# Sequence variants of a minibinder against a GNAT family acetyltransferase

The target is a GNAT family acetyltransferase from Grimontia.

Target sequence: MEIRHISWQETIDIRHRVLWPDKPPEFCKAEGDDEALHLGAYANEELICVASLFFDGEVVRLRKFAALTAYQGQGVGSSVLNAAFKEMKARGVSMFWCDAREAAMGIYRKFGMKPSGERFYKGDIPYFKMSINFADFP

Starting binder sequence: SSNLSPGERRRKEREREEDAEAYRQAHKLIDELEKILRNKNLSPEERKKYFKMLERVMIKFEIYDD

Predicted structure:
Amino acid sequence: MEIRHISWQETIDIRHRVLWPDKPPEFCKAEGDDEALHLGAYANEELICVASLFFDGEVVRLRKFAALTAYQGQGVGSSVLNAAFKEMKARGVSMFWCDAREAAMGIYRKFGMKPSGERFYKGDIPYFKMSINFADFP
Amino acid sequence: SSNLSPGERRRKEREREEDAEAYRQAHKLIDELEKILRNKNLSPEERKKYFKMLERVMIKFEIYDD
Repeated sequence: MEIRHISWQETIDIRHRVLWPDKPPEFCKAEGDDEALHLGAYANEELICVASLFFDGEVVRLRKFAALTAYQGQGVGSSVLNAAFKEMKARGVSMFWCDAREAAMGIYRKFGMKPSGERFYKGDIPYFKMSINFADFP
Repeated sequence: SSNLSPGERRRKEREREEDAEAYRQAHKLIDELEKILRNKNLSPEERKKYFKMLERVMIKFEIYDD
């Protein structure tokens, strides 16, 4: 498995298949995609996981994190998140955060991210902001 | 980029559509579980049960972030 920097256009297939299979591919573009850093994991020359990193100064937000189930149990999501942490630390990022669905917080906790603030909703879906301060973990 | 034969290309396209259908069914189940969990009359045991089911589906289908 190899993790590469990719364009936002290259993320759309997986964003569409995993996150919004019932929407047209055009729906899958995120605000700020042109300025973000996009990671893709490849197995056997096939893109199998994507994640996007949006910068605000020394703070980075993870969005659109999704992997194909055909590679379930190989730790693909964990591998991509590990690579993202390593690269963001190397770039001098001070804080890494995302809005996590409450039912999907486990992978973020495994990487030392903690919920901050109170539960909030996007539609009827409960979320927590999850974050980690890299200054506390050099 | 891979230089696939026409037959390999068609097989990959079928796999992509089969995957997309699997994700449609997963999202339908997720939506139903979230509707159940909105019911204020659920017991703590029922809420824990349905929330655990939701967690398992989210992990199985690797749906982490919107």

All structures and binding effects described here are computational predictions, not experimental measurements.

## 1. Asp19→Leu

With Asp19→Leu, in the binder's first helix, predicted binding is essentially unchanged from the starting design, which serves as the reference until a variant outranks it. Aspartate forms a salt bridge with target Arg17, whereas leucine rests against target Leu68 and Thr69. The new packing may offset the lost charge pair. The edit is not kept.

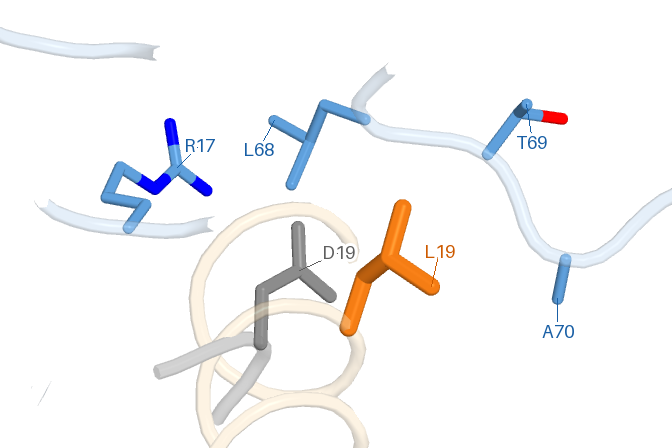
Asp19→Leu, with the old side chain in gray, the new one in orange, and target Arg17, Leu68, Thr69 and Ala70 in blue. Dashes in these pictures mark polar contacts in a single prediction; the description keeps to bonds found in a majority of the models.

## 2. Lys60→Asp and Tyr64→Gly

Lys60→Asp in the second helix and Tyr64→Gly in the C-terminal tail together rank worse and are dropped. In the reference, Lys60 contacts target Gln72, and Tyr64 lies against target Phe65 and Ile107. The variant cannot be placed reliably on the target. Losing the aromatic ring, loosening the tail and reversing a charge could each contribute.

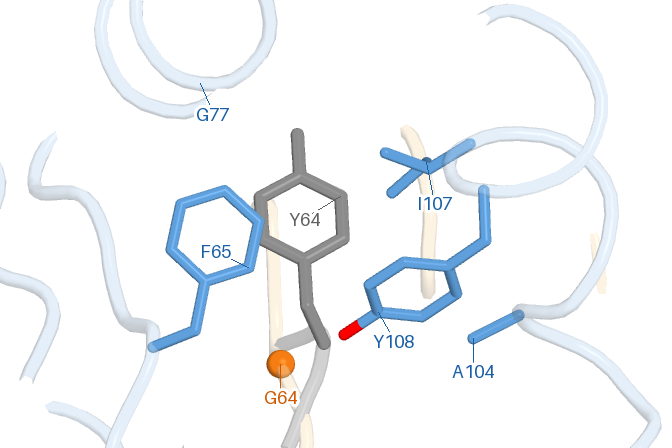
Tyr64→Gly, shown with target Phe65, Gly77, Ala104, Ile107 and Tyr108.

## 3. Asp66→Phe

Asp66→Phe, at the binder's last residue, is predicted to improve binding. Aspartate pairs with target Lys122. Phenylalanine instead packs against target Leu19, Trp20 and Arg101, while its backbone keeps a hydrogen bond to target Lys64 and adds one to Arg63. Covering this largely nonpolar patch appears to be worth more than the salt bridge. The variant becomes the reference.

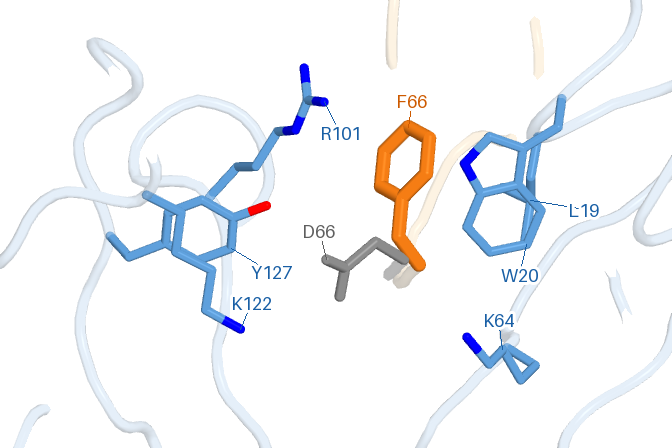
Asp66→Phe, shown with target Leu19, Trp20, Lys64, Arg101, Lys122 and Tyr127.

## 4. Ala22→Met

The variant carrying Ala22→Met, in the first helix, ranks far better. Alanine makes no lasting contact, but the longer, flexible methionine reaches target Thr69, which binder Tyr23 and Phe61 also touch. It may complete a small packing cluster, although this hardly explains so large a gain, especially as binder Met58 loses packing elsewhere. Met22 joins Phe66 in the reference.

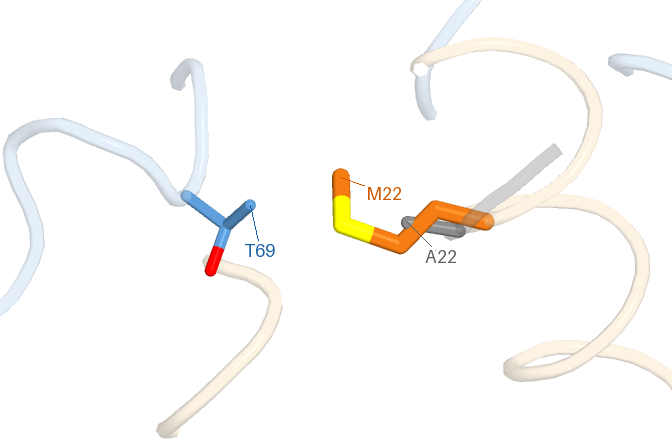
Ala22→Met, shown with target Thr69.

## 5. Arg24→Ala

Arg24→Ala, also in the first helix, leaves predicted binding about the same. Arginine lies against target Pro21 and forms a salt bridge with target Asp22, while alanine only grazes them. The charge pair seems to add little, as is common where water competes for the charged groups. The reference keeps Arg24.

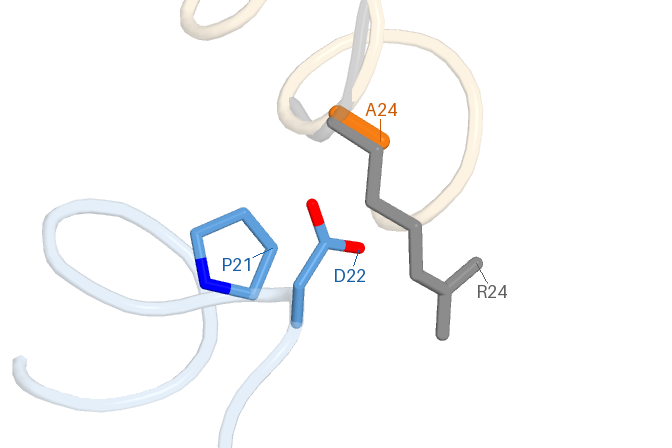
Arg24→Ala, shown with target Pro21 and Asp22.

## 6. Arg16→His and Ile59→Glu

Combining Arg16→His in the first helix with Ile59→Glu in the second has no clear effect on predicted binding. Arg16 pairs with target Asp13 but also sits near the like charge of target Arg17. Histidine still packs against Arg17, and the lost attraction and lost repulsion may cancel. Either residue at position 59 only brushes target Gln72. Neither edit is retained.

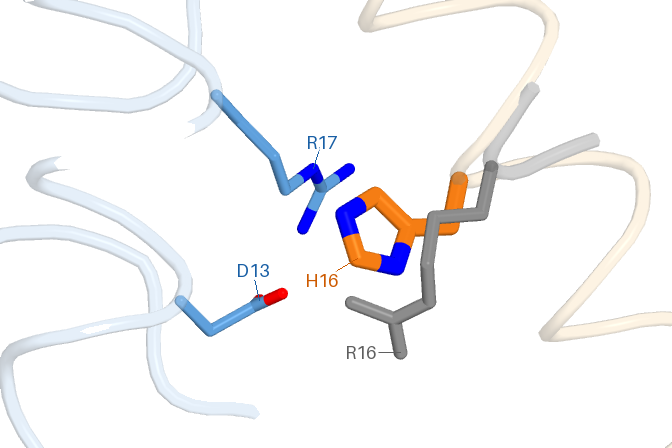
Arg16→His, shown with target Asp13 and Arg17.

## 7. Arg24→Val

The Arg24→Val variant ranks about level with the reference and is not adopted. Valine preserves the packing against target Pro21 but gives up the salt bridge to target Asp22. As with alanine, the result suggests that this bridge is dispensable.

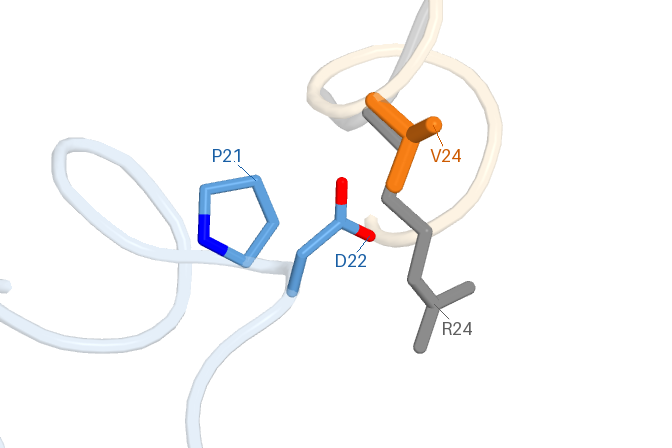
Arg24→Val, shown with target Pro21 and Asp22.

## 8. His27→Ile and Glu55→Val

With His27→Ile in the first helix and Glu55→Val in the second, predicted binding is much weaker, and both are set aside. In the reference, His27 hydrogen-bonds to the backbone of target Val18 and Leu19 and packs against Leu19 and Pro21, while Glu55 touches target Ala103. No dependable bound structure emerges for the variant. An isoleucine side chain cannot supply those hydrogen bonds, which is a plausible cause, but the two edits are not tested separately.

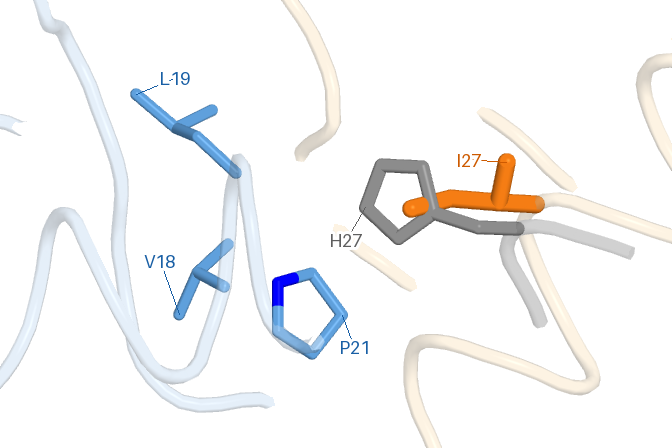
His27→Ile, shown with target Val18, Leu19 and Pro21.

## 9. Ala20→Met and Met58→His

With Ala20→Met in the first helix and Met58→His in the second, predicted binding is stronger. Ala20 scarcely reaches target Pro21, whereas methionine spreads over target His16, Arg17 and Pro21. His58 settles against target Ala103 and Ala104, which Met58 only skims. Binder Glu62 also gains a hydrogen bond to the backbone of target Gln72, while binder Arg38 loses its salt bridge to target Asp124. Closer packing at either edited site could explain the gain, and both edits enter the reference.

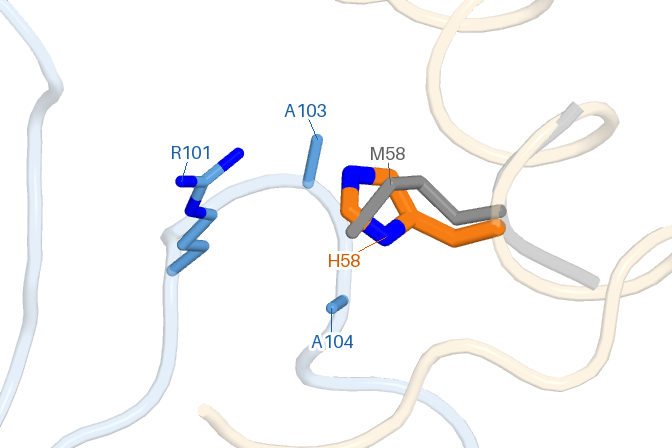
Met58→His, shown with target Arg101, Ala103 and Ala104.

## 10. Arg24→Pro and Phe66→Ala

Arg24→Pro together with Phe66→Ala ranks far worse, so the reference stands. The ring's contacts with target Leu19, Trp20 and Arg101 disappear, and Ala66 lies instead against target Leu62 and Cys98, suggesting a displaced tail. Pro24 still touches target Pro21 but no longer Asp22, and its lack of an amide hydrogen may disturb the helix. Either edit could be costly.

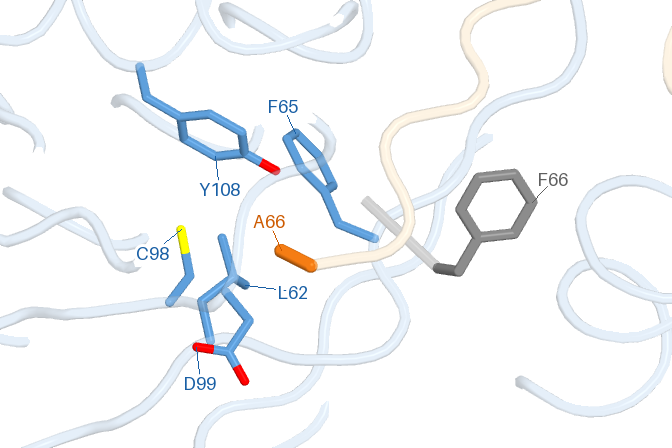
Phe66→Ala, with the old binder laid onto the new pose, shown with target Leu62, Phe65, Cys98, Asp99 and Tyr108.

## 11. Ile59→Thr

Predicted binding is effectively unchanged by Ile59→Thr. Both side chains make only glancing contact with target Gln72, so polarity here probably matters little to the interface. Ile59 stays.

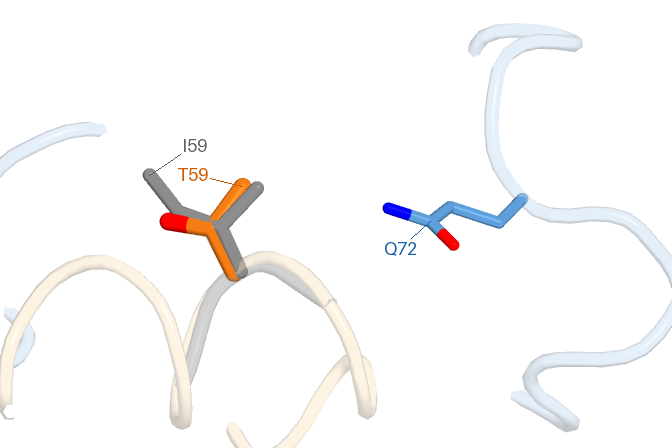
Ile59→Thr, shown with target Gln72.

## 12. Asp19→Met and Phe66→Asp

Asp19→Met and Phe66→Asp are together predicted to impair binding severely, and neither is kept. Met19 forfeits the salt bridge to target Arg17 and gains almost no packing. Asp66 pairs again with target Lys122 but leaves the nonpolar patch, and binder Tyr64 loses its backbone hydrogen bond with target Phe65. Variants 1 and 3 point to position 66 as the likelier cause, though Met19 may add to the loss.

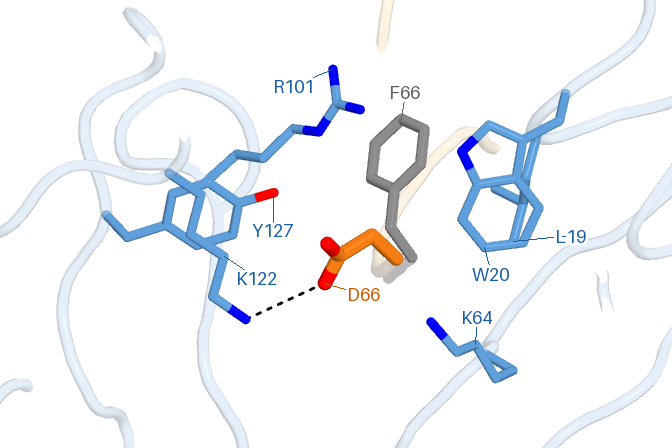
Phe66→Asp, shown with target Leu19, Trp20, Lys64, Arg101, Lys122 and Tyr127.

## 13. Asp65→Val

The tail edit Asp65→Val reduces predicted binding and is rejected. Aspartate packs against target Arg63 and Phe65, and its side chain hydrogen-bonds to the backbone of target Lys64. Valine bonds to Lys64 through its own backbone instead and adds contacts with target Leu62, Cys98 and Tyr108, but binder Phe66 loses its hydrogen bond to Lys64. The extra packing apparently fails to compensate for a rearranged polar network.

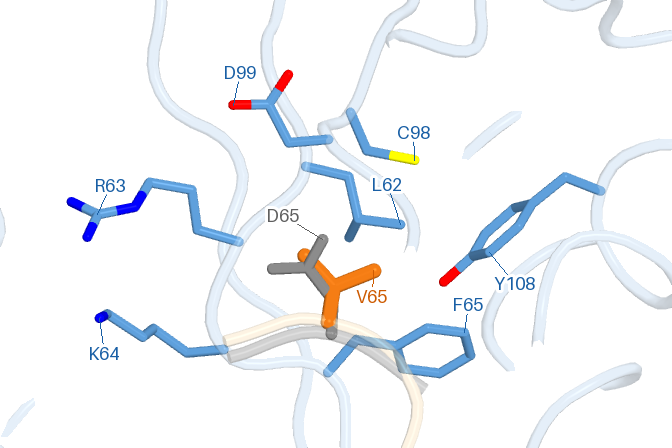
Asp65→Val, shown with target Leu62, Arg63, Lys64, Phe65, Cys98, Asp99 and Tyr108.

## 14. Phe66→Val

On its own, Phe66→Val ranks far worse. The short, branched side chain touches target Tyr127 in place of Leu19, Trp20 and Arg101. Binder Lys60, Glu62 and Tyr64 also lose hydrogen bonds to the target, which suggests that the terminal ring helps seat the whole tail. Phe66 is retained.

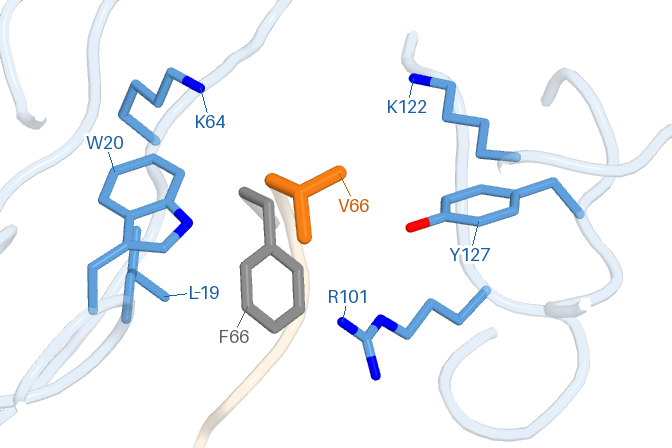
Phe66→Val, shown with target Leu19, Trp20, Lys64, Arg101, Lys122 and Tyr127.

## 15. Phe66→Pro

Phe66→Pro gives weaker predicted binding and is not carried forward. Proline leaves the patch around target Trp20 and makes only faint contact with target Lys64, while binder Lys60 and Glu62 lose hydrogen bonds. This again fits the loss of an anchor, although the contacts do not clearly explain why proline costs less than valine.

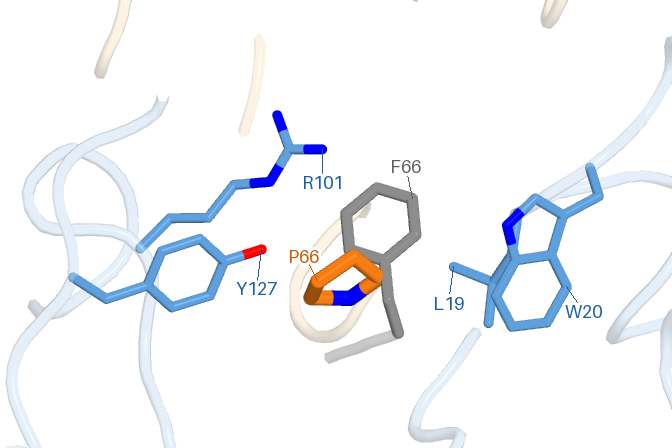
Phe66→Pro, shown with target Leu19, Trp20, Arg101 and Tyr127.

## 16. Glu62→Ile

Glu62→Ile, at the start of the tail, is predicted to impair binding. Isoleucine keeps the backbone pairing with target Ala67 and the packing against Ala67 and Gln72, and it also reaches target Thr69. It cannot, however, reproduce the glutamate's side-chain hydrogen bond to the Gln72 backbone, which seems to be the more valuable contact. Glu62 stays in the reference.

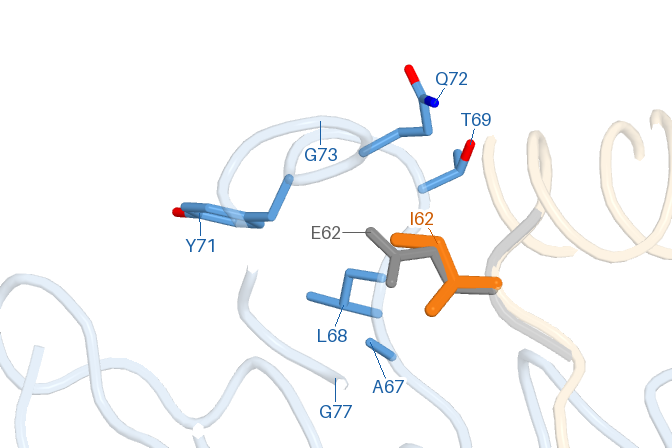
Glu62→Ile, shown with target Ala67, Leu68, Thr69, Tyr71, Gln72, Gly73 and Gly77.

## 17. Met20→Glu

The Met20→Glu variant ranks about the same as the reference, which keeps methionine. Glutamate gives up most of the packing against target His16, Arg17 and Pro21 at no evident cost. This hints that His58 matters more to the gain in variant 9, though Met58→His is never tested alone.

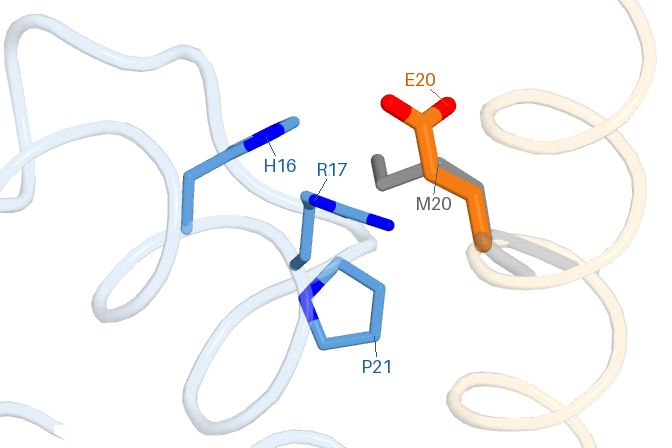
Met20→Glu, shown with target His16, Arg17 and Pro21.

## 18. Phe66→Leu

Predicted binding is reduced by Phe66→Leu, and the edit is dropped. Leucine keeps the contact with target Trp20 and the backbone hydrogen bond to target Lys64, but misses Leu19 and Arg101. Binder Phe61 and Glu62 lose contacts as well. Hydrophobicity alone appears insufficient, and the patch probably suits the reach and flat face of a ring.

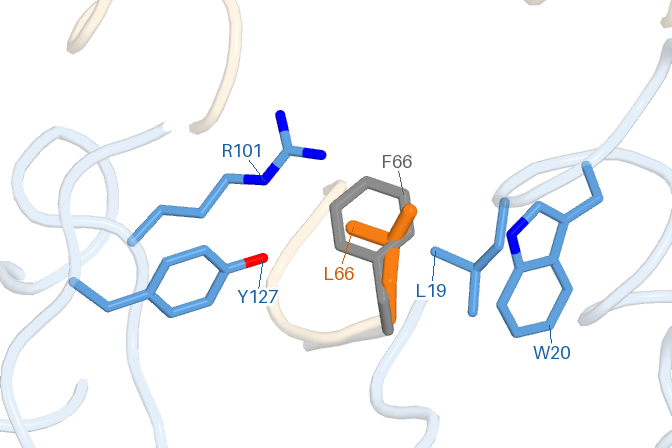
Phe66→Leu, shown with target Leu19, Trp20, Arg101 and Tyr127.

## The final design and the target's preferences

The best design overall is variant 9, which ranks far better than the start and has a confidently predicted interface. It carries Ala20→Met, Ala22→Met, Met58→His and Asp66→Phe.

Final binder sequence: SSNLSPGERRRKEREREEDMEMYRQAHKLIDELEKILRNKNLSPEERKKYFKMLERVHIKFEIYDF

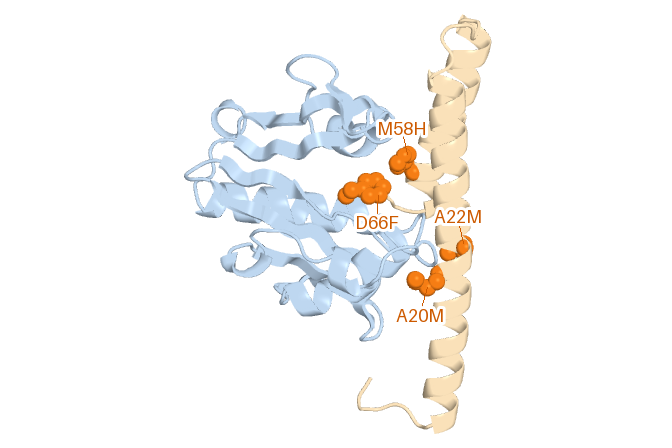
The final complex, with the target in pale blue, the binder in pale orange, and side chains that differ from the start as orange spheres.

The predictions favor a binder whose tail pairs with the target's backbone at Phe65 and Ala67 and ends in an aromatic anchor. At binder position 66, phenylalanine covers target Leu19, Trp20 and Arg101 and outranks every alternative tried. Binder positions 62 and 65 do best with acidic side chains that accept hydrogen bonds from the target's backbone.

In the helices, the clearest preference is for a long nonpolar side chain at position 22, where methionine reaches target Thr69. Paired edits give less certain support to a hydrogen-bonding histidine at 27, histidine at 58 and, in the tail, tyrosine at 64. Binder positions 16, 19, 20, 24 and 59 each tolerate some substitution, and the salt bridges made from 16, 19 and 24 appear expendable.

The predictions disfavor aliphatic or acidic replacements for binder Phe66, and possibly proline within the first helix or glycine in the tail. They also disfavor branched hydrophobic residues at 62 and 65, where added packing comes at the expense of side-chain hydrogen bonds.